User: The target is large ribosomal subunit protein uL23 from Candidatus Magasanikbacteria.

Target sequence: MAKVGSSVLVMPLLSEKTTLQETMGQYTFVIEDSATKVEVKKAVTALYGVKPVRVNIVRMDGKQVRFGKRMGQRANYKKAIVTLPKGKQISIHAGV

Starting antibody Fv, numbered sequentially along each chain: VH: EVQLVESGGGLVQPGGSLRLSCAASGYTFRPEYSHWVRQAPGKGLEWVGYNFQLIDMENYNEKFKGRFTISSDKSKNTAYLQMNSLRAEDTAVYYCSRIHAFSFSPYWGQGTLVTVSS VL: DIQMTQSPSSLSASVGDRVTITCRASQAIFSFVAWYQQKPGKAPKLLIYSASKLQTGVPSRFSGSGSGTDFTLTISSLQPEDFATYYCQERRFSRWTFGQGTKVEIK

Backbone model:
Amino acid sequence: MAKVGSSVLVMPLLSEKTTLQETMGQYTFVIEDSATKVEVKKAVTALYGVKPVRVNIVRMDGKQVRFGKRMGQRANYKKAIVTLPKGKQISIHAGV
Amino acid sequence: EVQLVESGGGLVQPGGSLRLSCAASGYTFRPEYSHWVRQAPGKGLEWVGYNFQLIDMENYNEKFKGRFTISSDKSKNTAYLQMNSLRAEDTAVYYCSRIHAFSFSPYWGQGTLVTVSS
Amino acid sequence: DIQMTQSPSSLSASVGDRVTITCRASQAIFSFVAWYQQKPGKAPKLLIYSASKLQTGVPSRFSGSGSGTDFTLTISSLQPEDFATYYCQERRFSRWTFGQGTKVEIK
Repeated sequence: MAKVGSSVLVMPLLSEKTTLQETMGQYTFVIEDSATKVEVKKAVTALYGVKPVRVNIVRMDGKQVRFGKRMGQRANYKKAIVTLPKGKQISIHAGV
Repeated sequence: EVQLVESGGGLVQPGGSLRLSCAASGYTFRPEYSHWVRQAPGKGLEWVGYNFQLIDMENYNEKFKGRFTISSDKSKNTAYLQMNSLRAEDTAVYYCSRIHAFSFSPYWGQGTLVTVSS
Repeated sequence: DIQMTQSPSSLSASVGDRVTITCRASQAIFSFVAWYQQKPGKAPKLLIYSASKLQTGVPSRFSGSGSGTDFTLTISSLQPEDFATYYCQERRFSRWTFGQGTKVEIK
């Protein structure tokens, strides 16, 4: 169930910036375009066992970087910045 | 049972091109990374890169940018490694390794040998 | 880019010995380390993930420890089937970097 309960969560967004945000209790995910704050909160709770205190959704509508001759088909995506209760952590580096 | 099978390896001339395939069975293609890892004879493991098909996201070891492209075809449950401008030092066994976005345990194929020589 | 340096590059040991292999990251990687076993002609096999967590089906004689930059794989009582090359792997930022490997020979 926990594995399947991440249906709105596409992947953790892992970078230097998001790693620094983790030290402040914030975790970033790429999410499905139709995902709502409530769905994201439920998915994070189901997958990690920690209920977020806040979810902020940001639409990223810039063109993605291309590698070689590849052209981006859908450049836009949404991300969710999930804030956990003070003192709580989750391990989001699983799939990497 | 999950099974990954690489194919498309073989002998190729320097400067040539080759496309490797990684077919999966017993496993539904999902939000996942398709990684490629190579190993030259008698040498260690070297990460080539990945493709994450759901959002068409790619990342590569800097060493291979511009020459290698990783892609996938969801309908065939298959990942690909396109290799161009091949050199003798690209001779290696190429493994595919696929891991769900929120799992810790990748699946590995058996590897396919690519030999680049005159 | 992160570099993973394994030590030693090779070792010889007897059945029953305790074997320790170390891996050092060039910068802090928290606990985002995996350990693999590879036998000749075979794909790598995951032993340890998240620095210390044992993969399902792996014998309990294998253990991992460490965080930050220094990590250790330990085989508490070496068995004949443990002849192999061992690799550490960092997995931060969805990118993979392997150590150069440690060949364990059983005498």

Expert: All structures and binding changes here come from a computational assessment of predicted interfaces, not from measurement.

User: What happens in the first step, VH Phe102 to His?

Expert: It is predicted to impair binding. Phe102, in CDR-H3, sits against a hydrophobic patch of target Leu9, Val10, Met11, Pro12, Phe29 and Leu47. The variant has no reliable pose, but a smaller, polar ring probably suits that patch poorly. The starting design remains the reference, the best so far.

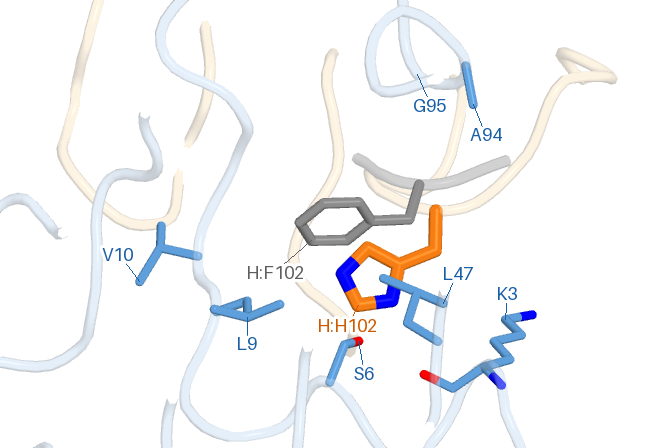
VH Phe102 (gray) to His (orange), overlaid on the earlier pose, with target residues including Leu9, Val10 and Leu47 in blue. Throughout, dashed lines are the polar contacts of just the one model drawn; the description keeps to bonds found in a majority of the models.

User: And VH Phe102 to Trp?

Expert: This too is predicted to impair binding, so Phe stays. No dependable pose emerges. Trp is still aromatic, which suggests that the patch is selective for size and shape as well.

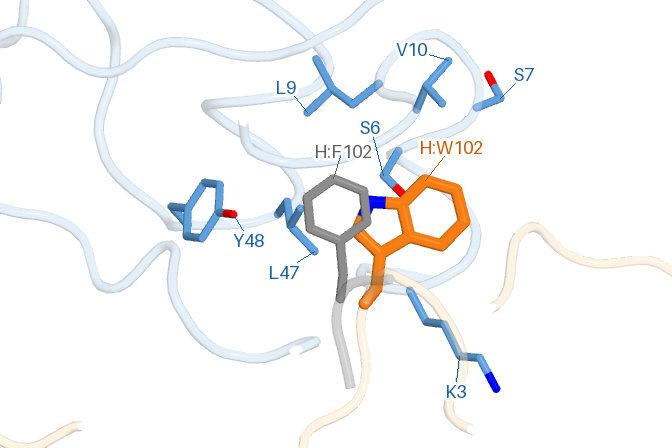
VH Phe102 to Trp, overlaid on the earlier pose near target Leu9, Leu47 and Tyr48.

User: What about VH Glu58 to Trp with VL Phe93 to Lys and Ser94 to Thr?

Expert: Together they are predicted to impair binding and are dropped. In the reference, VL Phe93 lies against target Leu14, Ser15, Glu16 and Thr19, VL Ser94 meets target Val96, and VH Glu58 grazes target Phe67. Losing the Phe93 ring may matter, but the variant's placement is uncertain and no mutation is isolated.

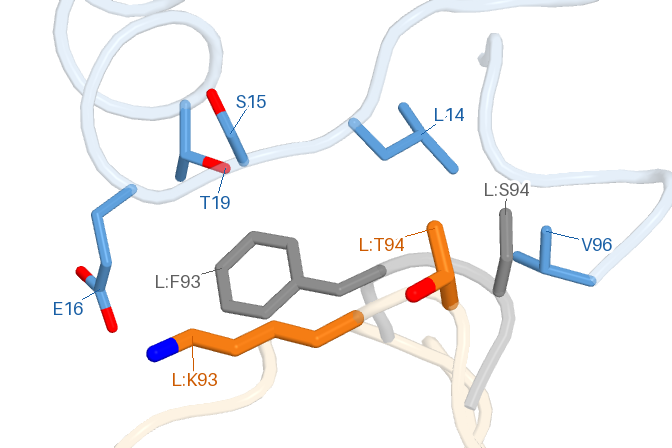
VL Phe93 to Lys and Ser94 to Thr, overlaid on the earlier pose near target Leu14, Glu16, Thr19 and Val96.

User: VH Leu54 to Met, Ile55 to Val and Phe102 to Met?

Expert: The set is predicted to impair binding, and the reference stands. Leu54 touches target Val10, Ile55 touches target Met11, and Phe102 touches both. The replacements are hydrophobic, so a poorer shape match is plausible, though there is no trustworthy pose to show it.

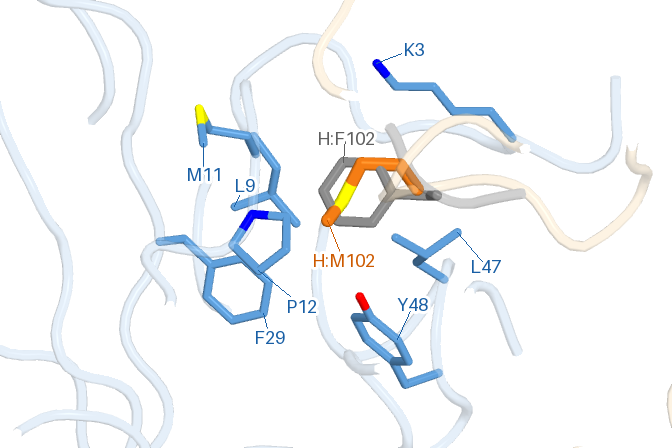
VH Phe102 to Met, with target Leu9, Met11, Pro12, Phe29 and Leu47.

User: What does VH Ala101 to Glu do?

Expert: It is predicted to impair binding severely. Ala101 rests on target Met11, while the Glu variant cannot be placed with confidence. A longer, charged side chain is probably costly against this nonpolar surface. Ala stays.

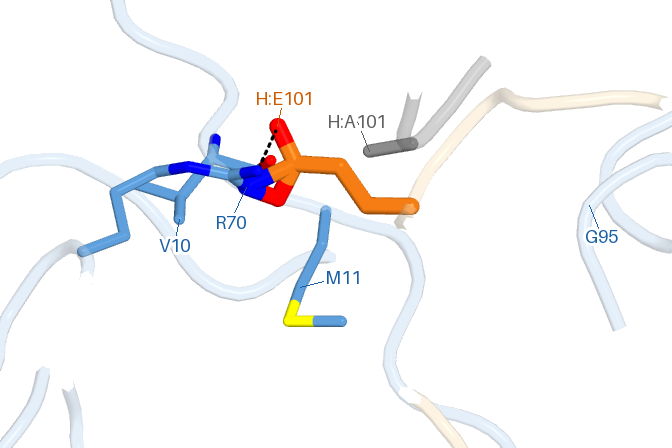
VH Ala101 to Glu, with target Val10, Met11, Arg70 and Gly95.

User: And VL Arg92 to Tyr?

Expert: This mutation is predicted to improve binding and gives the new reference. In CDR-L3, Arg92 only brushes target Glu16 and His93, and Tyr only brushes target Thr19. VH Phe104 also gains contact with target Ser91. Such light contacts do not clearly explain the gain.

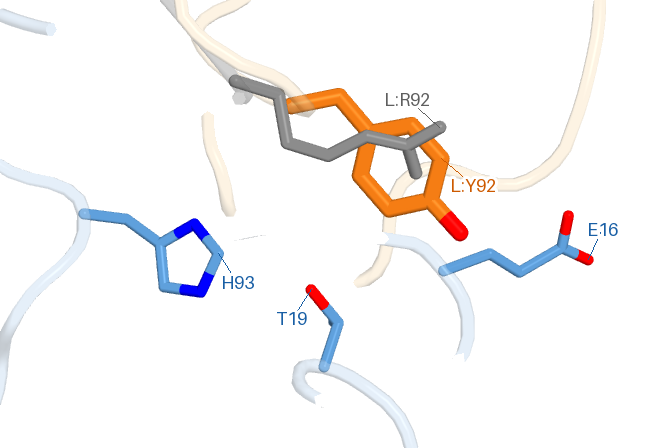
VL Arg92 to Tyr, with target Glu16, Thr19 and His93.

User: How does VH Ala101 to Asn fare?

Expert: Asn is predicted to impair binding and is not kept. It merely skims target Val10 and Met11, where Ala sat against Met11. The binder shifts, gaining a hydrogen bond from VH Tyr33 to the target Leu14 backbone but losing the salt bridge between VH Asp56 and target Arg70. Both replacements suggest that position 101 prefers something small and nonpolar.

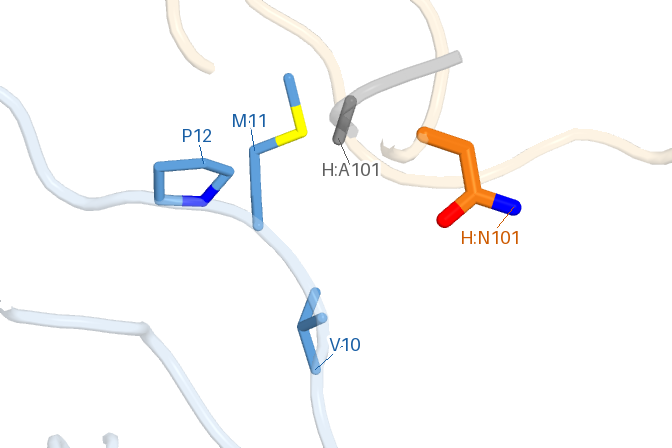
VH Ala101 to Asn, with target Val10, Met11 and Pro12.

User: VL Tyr92 to Asn?

Expert: That is predicted to impair binding greatly, so Tyr stays. Its light touch on target Thr19 does not account for so large an effect, and the variant has no reliable pose.

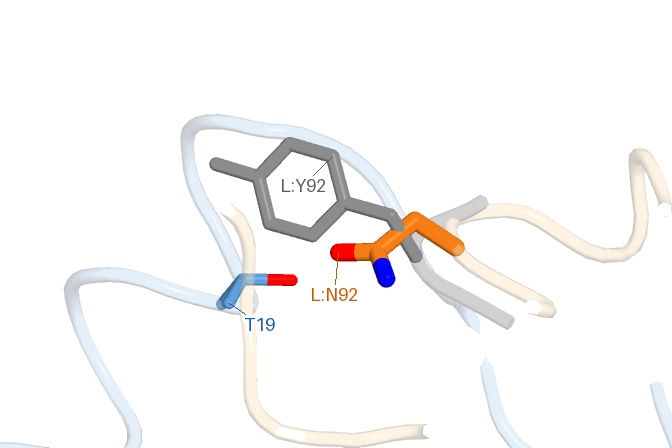
VL Tyr92 to Asn, overlaid on the earlier pose near target Thr19.

User: What about VH Phe102 to Leu?

Expert: Leu is predicted to impair binding sharply and is discarded. Its placement is unresolved, but hydrophobicity alone seems insufficient. The target patch around Pro12, Phe29 and Leu47 appears to favor a flat, nonpolar ring of Phe's size.

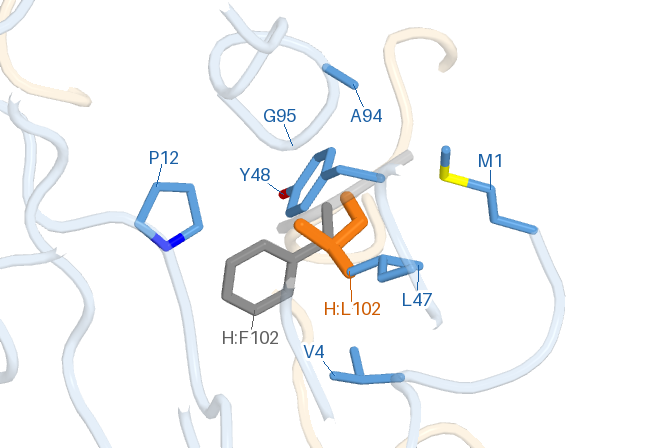
VH Phe102 to Leu, with target Pro12, Leu47 and Tyr48.

User: VH Phe104 to Tyr with VL Phe30 to Gln and Phe32 to Tyr?

Expert: This step is predicted to leave binding about the same, and the reference holds. VH Tyr104 keeps target Ala94 but loses Ser91, VL Gln30 loosens contact with target Thr19, and VL Tyr32 keeps target His93 but loses Thr19. VL Tyr92 settles onto target Thr19 and His93, perhaps compensating.

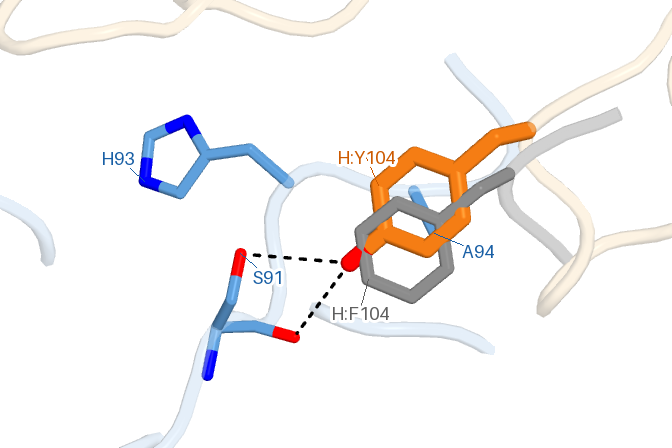
VH Phe104 to Tyr, with target Ser91, His93 and Ala94.

User: And VH Phe52 to Met?

Expert: It is predicted to impair binding, so Phe remains. This CDR-H2 ring covers target Val10 and Met11, whereas Met reaches only Met11. The pose moves, and VH Asp56 trades its salt bridge to target Arg70 for contact with Arg74. A rigid ring may brace this region better than a flexible chain.

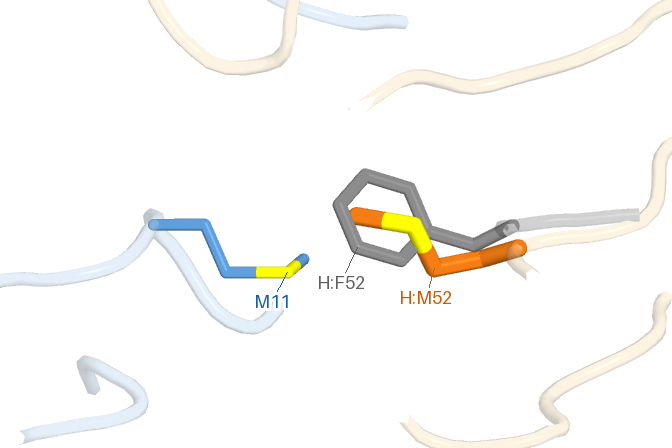
VH Phe52 to Met near target Met11, with the old binder overlaid on the new pose.

User: VL Arg91 to Leu, Tyr92 to Val and Ser94 to Met?

Expert: The combination is predicted to impair binding heavily and is rejected. The original residues make only glancing contacts, with target Val96, Thr19 and Leu14, and the variant yields no dependable pose. Losing Tyr92 may contribute, given the Asn result, but the effects cannot be separated.

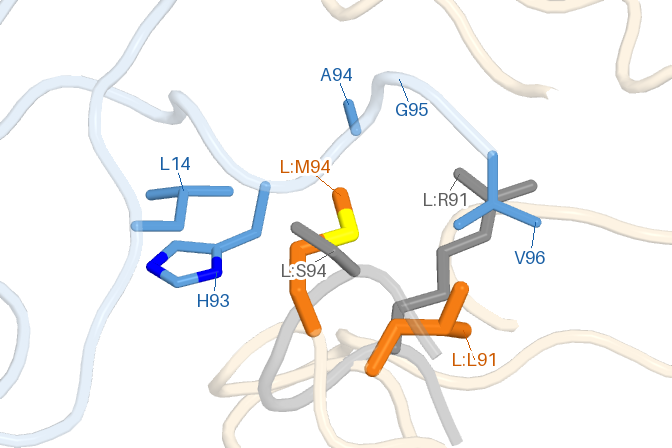
VL Arg91 to Leu and Ser94 to Met, with target Leu14, His93 and Val96.

User: What does VL Trp96 to Tyr do?

Expert: It is predicted to improve binding and is carried forward. Trp lies against target Val96 and hydrogen bonds to its backbone, while Tyr hardly reaches it. However, the binder repositions: VH Tyr33 gains contact with target Met11 and hydrogen bonds to the Pro12 and Leu14 backbone, though the salt bridge to target Arg70 goes. The smaller ring may allow a better fit elsewhere.

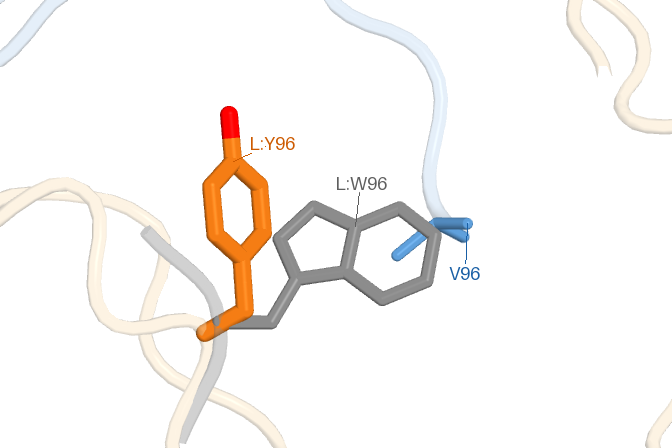
VL Trp96 to Tyr near target Val96, with the old binder overlaid on the new pose.

User: VH Pro31 to Lys with VL Phe30 to Leu and Phe32 to Tyr?

Expert: These are predicted to improve binding, and all join the reference. VH Pro31 has no consistent contact, whereas Lys meets target Val10 and hydrogen bonds to the backbone of Ser6, Ser7 and Leu9. VL Tyr32 keeps target Thr19 and His93 and adds a hydrogen bond to Glu22, which a Phe side chain cannot make. VL Leu30 retains target Thr23. The new polar contacts may outweigh the hydrogen bonds VH Tyr33 and Tyr50 lose as the pose shifts, but no single mutation earns the credit.

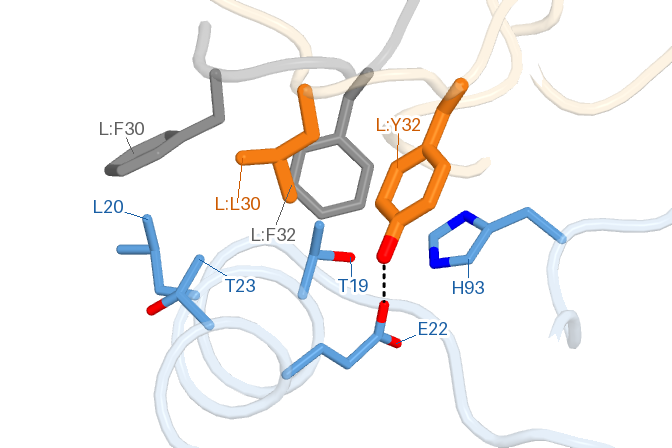
VL Phe32 to Tyr and Phe30 to Leu, with target Thr19, Glu22, Thr23 and His93.

User: How about VL Tyr92 to Arg on this reference?

Expert: The reversal is predicted to impair binding, so Tyr stays. Both residues touch and hydrogen bond to target Thr19, Tyr through its backbone. The variant even gains contacts elsewhere with target Gly95 and Val96, so the contacts leave the result unexplained.

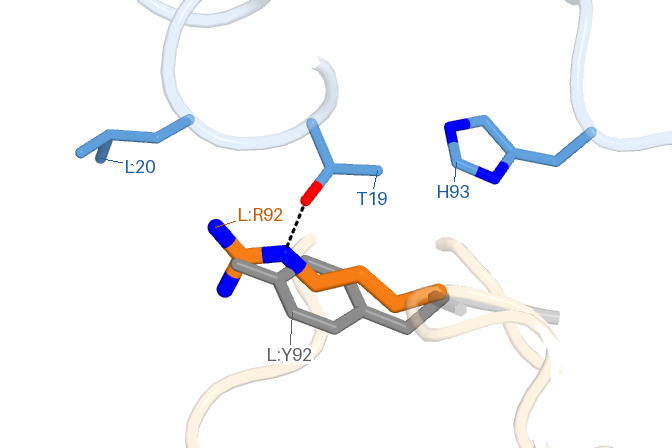
VL Tyr92 to Arg, with target Thr19, Leu20 and His93.

User: VH Arg30 to Ser, Leu54 to Tyr and Phe104 to Leu?

Expert: As a group they are predicted to improve binding, making a new reference. Tyr54 keeps target Val10 and extends to Val30. Leu104 only grazes target Ala94, where Phe covered Ser91, His93 and Ala94, and VH position 30 has no stable contact either way. In the shifted pose, VH Lys31 loses hydrogen bonds to target Ser6 and Leu9 but forms a salt bridge with target Glu32, and VH Tyr33 regains its bonds to the target backbone. Any of these gains could contribute.

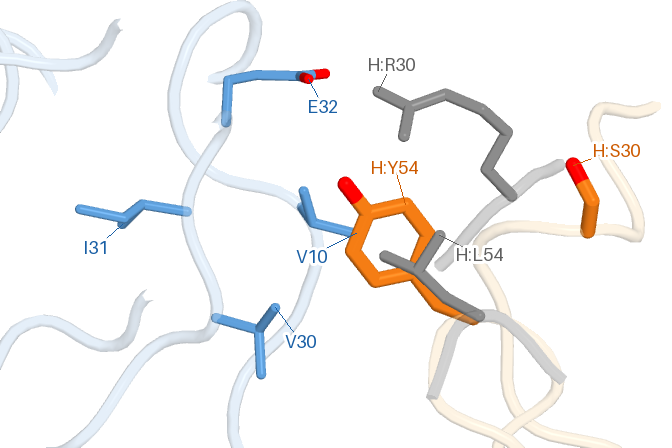
VH Leu54 to Tyr and Arg30 to Ser near target Val10, Val30 and Glu32, with the old binder overlaid on the new pose.

User: And VL Tyr32 to Arg?

Expert: Arg is predicted to impair binding and is not adopted. Tyr both leans on and hydrogen bonds to target Glu22. Arg forms a salt bridge instead, and VL Arg91 loses contact with target His93. The charge pair may not repay the lost packing.

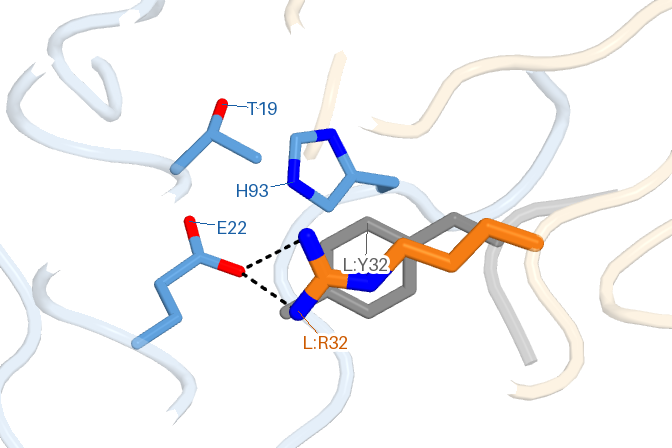
VL Tyr32 to Arg, with target Thr19, Glu22 and His93.

User: What does VL Tyr92 to Arg do now?

Expert: Again it is predicted to impair binding, leaving the reference unchanged. Either residue contacts target Thr19, and the variant adds a salt bridge from VL Arg95 to target Glu16. The preference for Tyr is consistent, though these contacts do not reveal why.

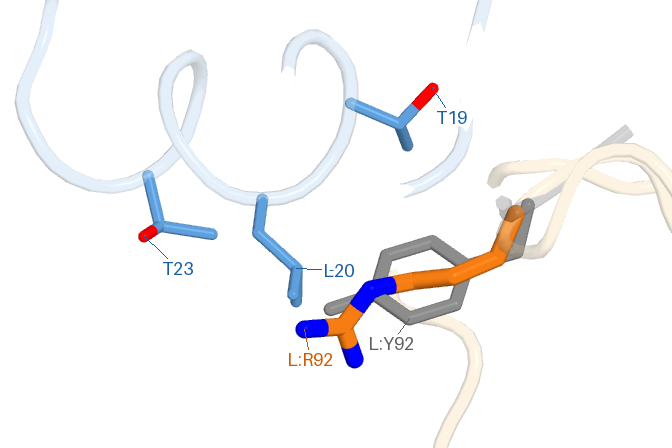
VL Tyr92 to Arg, with target Thr19, Leu20 and Thr23.

User: Which design is best overall?

Expert: The current reference, which has a confidently modelled interface and is predicted to improve binding greatly over the start. It carries VH Ser30, Lys31, Tyr54 and Leu104, and VL Leu30, Tyr32, Tyr92 and Tyr96.

Final design: VH: EVQLVESGGGLVQPGGSLRLSCAASGYTFSKEYSHWVRQAPGKGLEWVGYNFQYIDMENYNEKFKGRFTISSDKSKNTAYLQMNSLRAEDTAVYYCSRIHAFSLSPYWGQGTLVTVSS VL: DIQMTQSPSSLSASVGDRVTITCRASQAILSYVAWYQQKPGKAPKLLIYSASKLQTGVPSRFSGSGSGTDFTLTISSLQPEDFATYYCQERYFSRYTFGQGTKVEIK

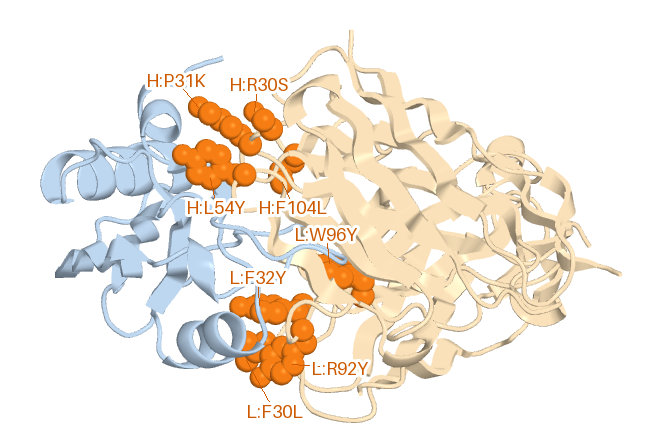
The final complex, with the target pale blue, the binder pale orange and side chains that differ from the start as orange spheres.

User: What does this target want from a binder?

Expert: The predictions favor Phe at VH 102 on the target's hydrophobic patch of Leu9 to Pro12, Phe29 and Leu47, with a small, nonpolar Ala at VH 101. Aromatic VH Tyr33, Phe52 and Tyr54 cover the surface around target Val10, Met11 and Val30, with Tyr33 also bonding to the backbone, while VH Lys31 pairs with target Glu32.

In VL, they favor Tyr32 at target Glu22, Tyr92 and Phe93 at target Thr19, and Tyr96 beside target His93 and Val96. Support for VH Lys31, VH Tyr54 and VL Phe93 comes only from contacts and combined mutations.

The predictions argue against His, Trp or Leu at VH 102, larger polar residues at VH 101, Met at VH 52, Arg or Asn at VL 92, and Arg at VL 32, even when the swap adds a salt bridge.